Changes to an antibody Fv against the cell division protein SepF

The target is SepF from Synechococcales, possibly a single domain of it: MRKLYGTGLEVVLVSPRRFQEAQKAVVAVREQKVVVLQAQQMEPDLAQRTIDFVAGGVQAIEGQAERLDATTFLFAPALVQISQLKAQPE

The starting Fv, numbered sequentially along each chain (H: marks heavy-chain residues, L: light-chain residues, and target residues have no prefix): VH: EVQLQQSGVELVRAGSSVKMSCKASGYTFSKYAMNWVKQRPGQGLEWIGYNYLPVDFITYNEKFKGKTTLTVDKSSNTAYMQLRSLTSEDSAVYFCARGLDENEFTLLEYWGQGTTLTVSS VL: DIQMTQIPSSLSASLGDRVSISCRASQDIYDDLNWYQQKPDGTIKLLIYFASNLASGVPSRFSGSGSGTDYSLTISNLEQEDIATYFCQQDYGPTPTFGGGTKLEIK

All structures and effects on binding are computed, and none has been checked by experiment.

1. The first design combines H:F57I in CDR-H2 with H:N103D and H:E104S in CDR-H3, for a predicted loss against the start. Originally H:F57 rests on F53 and G57, H:N103 lies against K24, and H:E104 forms a salt bridge with R18. Giving up the ring and the bridge may cost something, but the variant has no reliable placement to confirm it.

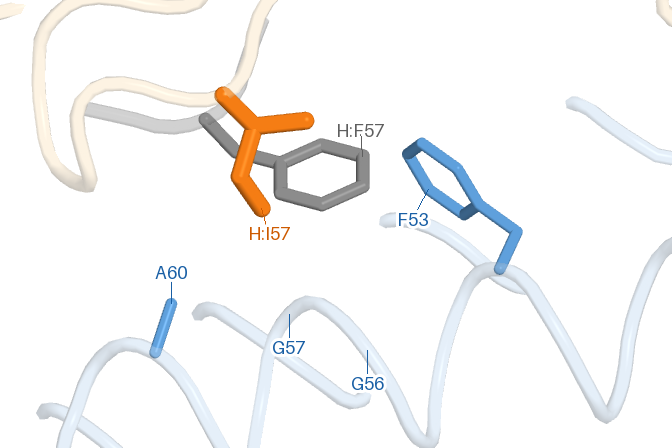
H:F57I near F53, G56, G57 and A60; in all close-ups the old side chain is gray, the new one orange and the target's residues blue. These views use one predicted model apiece and draw its polar contacts as dashes; some don't hold up in repeat predictions, and the text doesn't count them.

2. With H:Y52N alone, in CDR-H2, the Fv is far less likely to bind, by the model. The tyrosine covers V27 on a target helix, and no convincing complex emerges without it. Asparagine is presumably too small and polar to replace that contact in these surroundings.

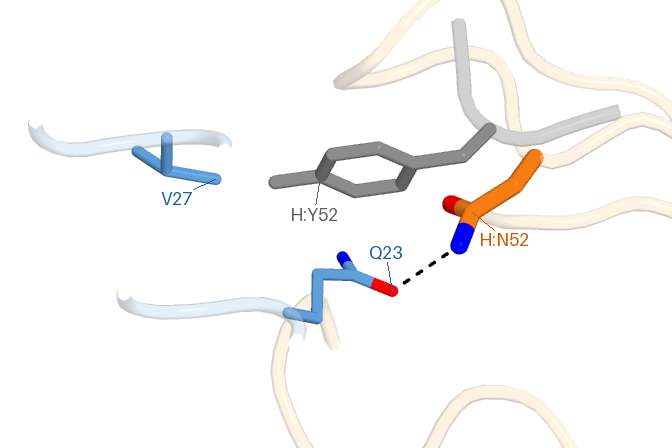
H:Y52N with Q23 and V27.

3. Combining H:Y52N, H:V55I and H:N103D brings a predicted gain. H:N52 now hydrogen-bonds to Q23. In the same loop, H:I55 keeps valine's contacts with V26 and R30, reaches Q23 and F53, and adds a backbone hydrogen bond to R30. H:D103 stays against K24.

Nearby, H:D56 gains a salt bridge with R30, while the hydrogen bonds from H:Y50 to Q23 and L:G93 to Q20 disappear. The asparagine's value evidently depends on its companions. All three changes carry forward in the best design so far.

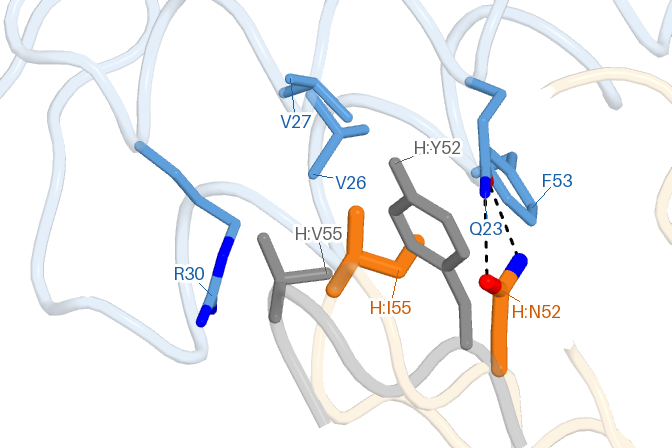
H:V55I and H:Y52N with Q23, V26, V27, R30 and F53.

4. A large predicted loss follows from H:Y50F, H:P54A, L:D32N and L:Y92W. Beforehand, in CDR-H2, H:Y50 grazes F53 and the H:P54 backbone bonds to R30. L:D32 in CDR-L1 pairs with R18, and L:Y92 in CDR-L3 leans on L46. Neutralizing the aspartate is a plausible cause, though the new complex is too uncertain to single it out.

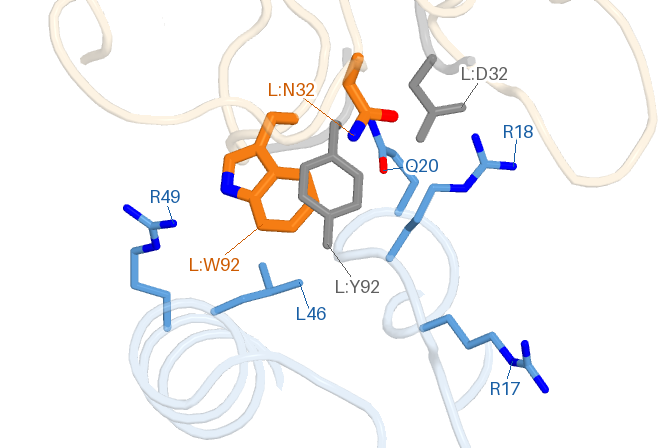
L:Y92W and L:D32N near R17, R18, Q20, L46 and R49.

5. H:N52T, H:F57Y, H:D103N and L:Y92L together make binding much less likely, by the model. They alter the residues that meet Q23, the F53/G56 patch, K24 and L46, respectively. Threonine may be too short to bond to Q23, but without a dependable structure that remains a guess.

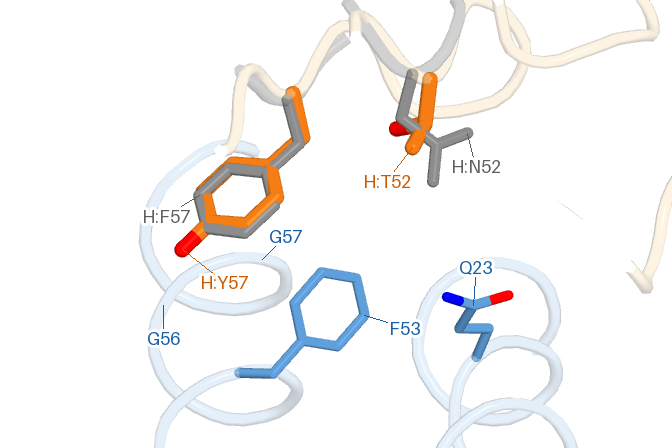
H:F57Y and H:N52T with Q23, F53, G56 and G57.

6. For H:K31L, H:I55V and H:F105Y, the predicted loss is large. H:K31 in CDR-H1 has no consistent contact, whereas H:I55 spans Q23, V26, R30 and F53, and H:F105 in CDR-H3 sits against F19, Q20 and Q23. Trimming one hydrophobic side chain and adding a hydroxyl to the other could spoil the fit, although the variant's placement is unresolved.

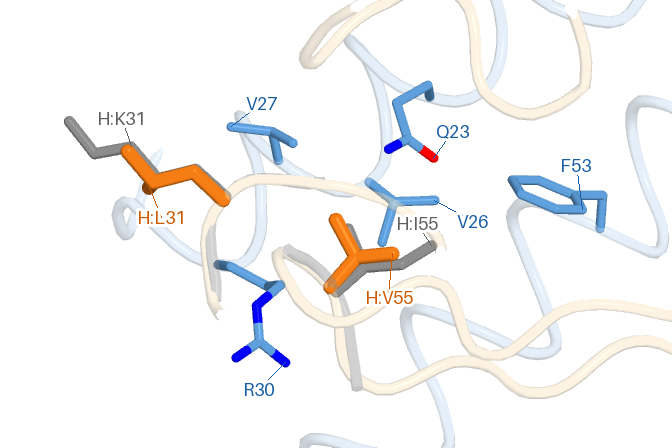
H:I55V and H:K31L, laid onto the earlier design's pose, with Q23, V26, V27, R30 and F53.

7. The single change H:I55Y leaves the design far less likely to bind, by the model. No trustworthy arrangement is found. The space isoleucine fills beside V26 and F53 probably cannot take a long aromatic side chain.

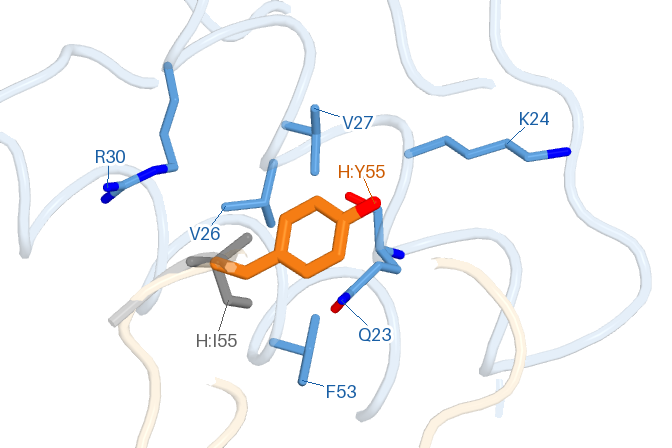
H:I55Y, laid onto the earlier design's pose, with Q23, K24, V26, V27, R30 and F53.

8. H:D56E, in CDR-H2, leaves predicted binding about the same. Glutamate keeps the salt bridge with R30 and also lies along that residue, suggesting that either acid can reach the flexible arginine. The best design so far retains aspartate.

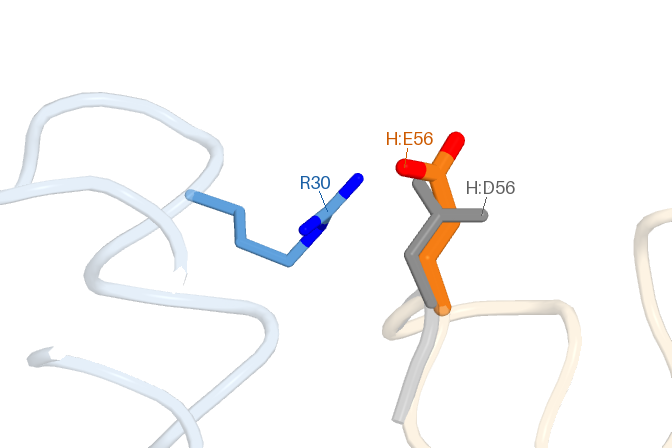
H:D56E with R30.

9. Making H:Y50V, L:D32E and L:P94Y yields a steep predicted loss. H:Y50 only brushes F53, but L:D32 pairs with R18, and L:P94 in CDR-L3 nestles against F19 and R49. A longer acid or a bulky replacement for proline might crowd these sites; the model offers no firm structure to tell.

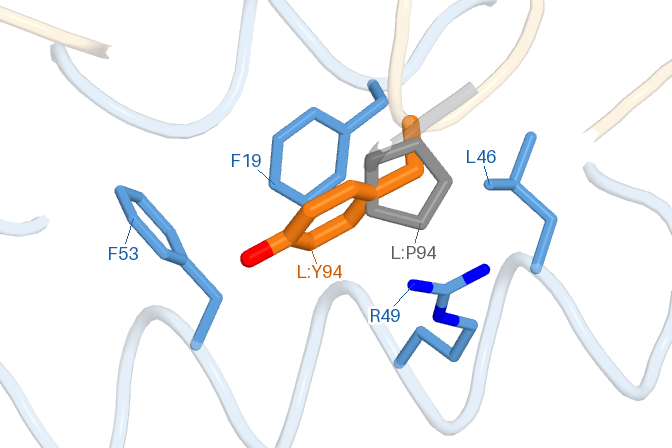
L:P94Y with F19, L46, R49 and F53.

10. On its own, H:I55V is a predicted loss. Valine keeps the backbone bond to R30 but lies against V27 instead of Q23, V26, R30 and F53. The H:D56 bridge to R30 and the H:F57 contact with G56 also go. Isoleucine's extra carbon appears to help seat the whole loop.

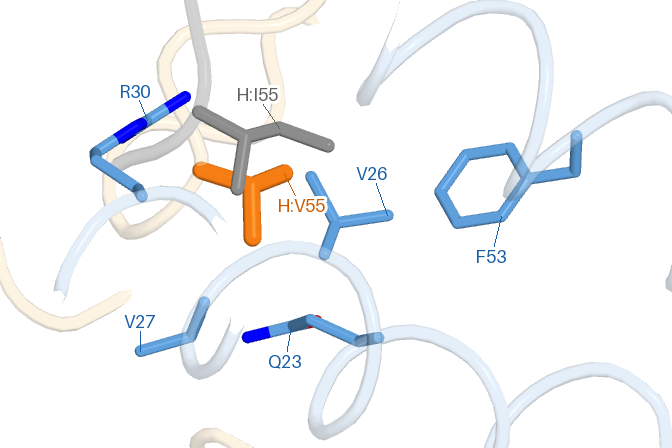
H:I55V with Q23, V26, V27, R30 and F53.

11. With L:T95P, in CDR-L3, the Fv is more likely to bind, by the model. Threonine has no stable contact and proline only skims R49, but neighboring L:P94 gains a backbone hydrogen bond to R49, while L:D32 loses some packing against R18. Proline may hold the loop in a useful shape. It joins the best design so far.

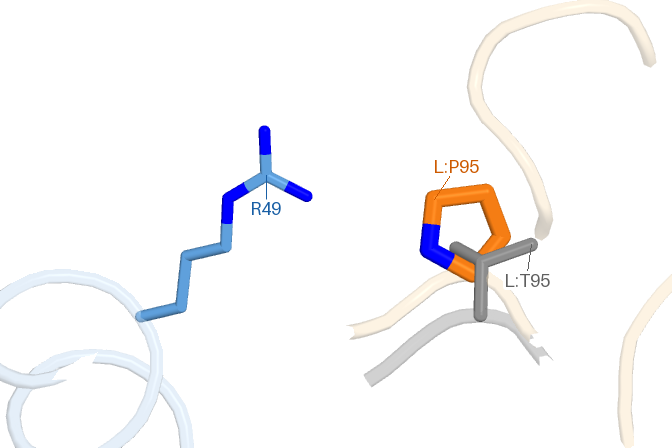
L:T95P with R49.

12. H:N52Y, H:D103E and L:P94L produce a large predicted loss. They replace the hydrogen-bond partner of Q23, an aspartate that by now forms a salt bridge with K24, and the proline against F19 and R49. Each replacement is bigger, so crowding is possible, but the new contacts cannot be established.

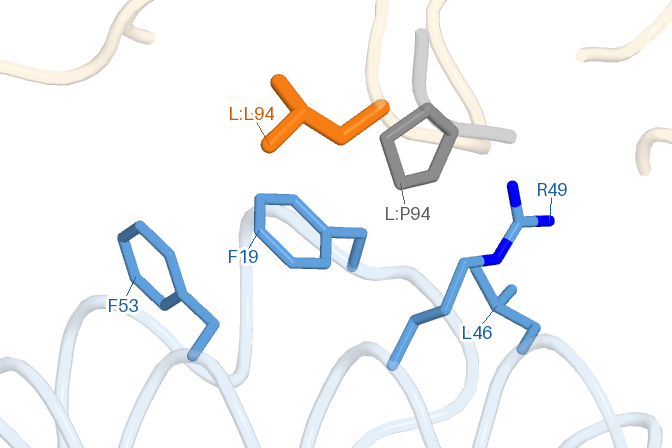
L:P94L with F19, L46, R49 and F53.

13. Changing only H:E104S makes binding much less likely, by the model. The salt bridge with R18 gives way to glancing contacts with R18 and Q20, and H:I55 loses its backbone bond to R30. New hydrogen bonds, from the H:D103 backbone to R18, H:T106 to Q20 and L:Y30 to E43, apparently do not compensate.

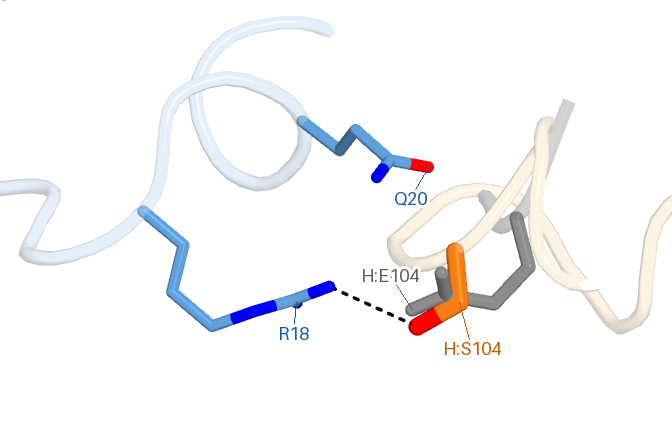
H:E104S with R18 and Q20.

14. The predicted loss from H:N52Y, H:P54V and H:D103E is also large, and no credible complex results. H:P54 only lightly meets Q23 and R30, though it may shape CDR-H2. The other changes, at the partners of Q23 and K24, are shared with design 12, making them suspects without isolating either.

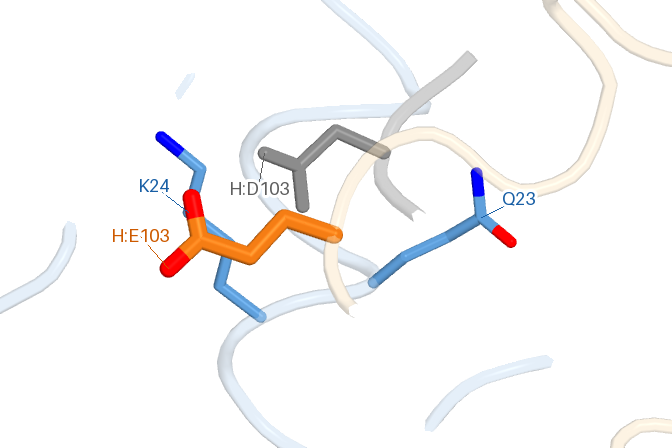
H:D103E with Q23 and K24.

15. H:D103R, H:F105N and H:T106Q, all in CDR-H3, amount to a heavy predicted loss. H:T106 hardly reaches Q20, but the other changes put a positive charge where K24 had an acidic partner and remove the ring against F19, Q20, Q23 and F53. Either could be responsible, since the variant's position is uncertain.

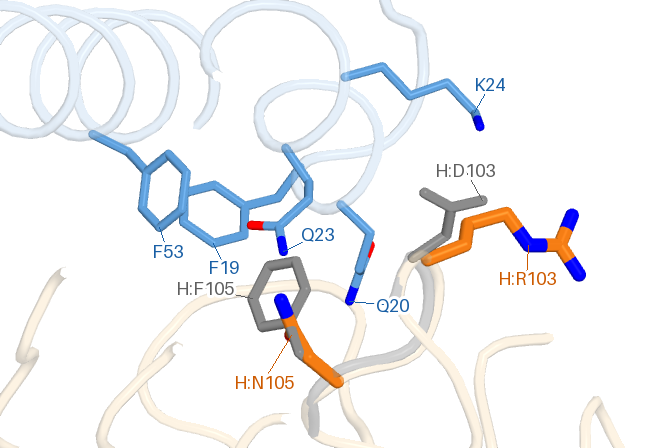
H:D103R and H:F105N, laid onto the earlier design's pose, with F19, Q20, Q23, K24 and F53.

16. Together, H:F57I, H:E104S, H:T106L and L:Y30S give a predicted gain. H:I57 keeps only the G57 contact, and L:S30 in CDR-L1 gives up a faint touch on E43. H:S104 hydrogen-bonds to R18 in place of the salt bridge, and H:L106 lies against Q20 and bonds to it through the backbone.

The backbones of H:D103 and H:F105 gain bonds to R18 and Q20, respectively, as H:D103 stops resting on K24. A reseated CDR-H3 may explain why serine is now acceptable, but no single change can be credited. All four are kept.

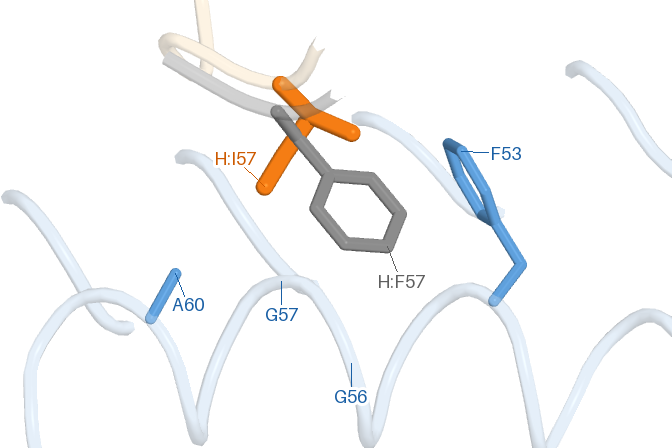
H:F57I with F53, G56, G57 and A60.

Design 16 is the best overall and, by the model, far more likely to bind than the start, with a confidently predicted interface. It carries H:Y52N, H:V55I, H:F57I, H:N103D, H:E104S, H:T106L, L:Y30S and L:T95P.

Its sequence: VH: EVQLQQSGVELVRAGSSVKMSCKASGYTFSKYAMNWVKQRPGQGLEWIGYNNLPIDIITYNEKFKGKTTLTVDKSSNTAYMQLRSLTSEDSAVYFCARGLDEDSFLLLEYWGQGTTLTVSS VL: DIQMTQIPSSLSASLGDRVSISCRASQDISDDLNWYQQKPDGTIKLLIYFASNLASGVPSRFSGSGSGTDYSLTISNLEQEDIATYFCQQDYGPPPTFGGGTKLEIK

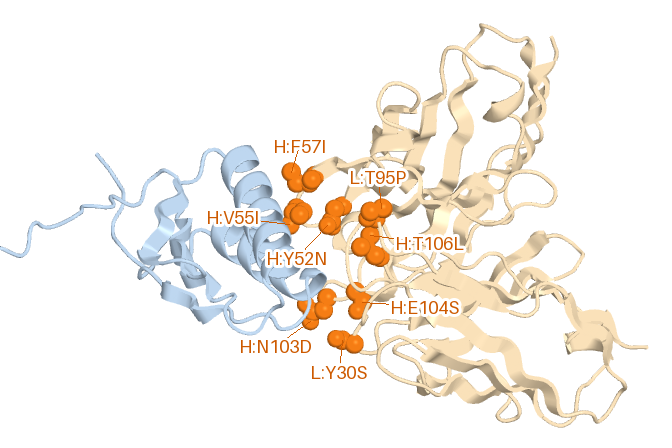
The final complex, with the target pale blue, the binder pale orange and side chains that differ from the start as orange spheres.

Against SepF, the predictions favor hydrophobic side chains fitted to the helices: isoleucine at H:55 beside V26 and F53, phenylalanine at H:105 against F19 and F53, and leucine at H:106 on Q20. On the light chain, they favor L:Y92 on L46 and prolines at L:94 and L:95 near R49.

The target's arginines suit acidic partners: L:D32 and L:D91 for R18, and either acid at H:56 for R30. Hydrogen bonds complete the modeled interface, from H:N52 to Q23, H:S104 to R18, and the CDR-H3 backbone to R18, Q20 and Q23. Many of these preferences rest on contacts and combined changes rather than isolated comparisons.

The predictions argue against valine or tyrosine at H:55, and against making H:Y52N or H:E104S alone, since each appears in a gain only alongside other changes.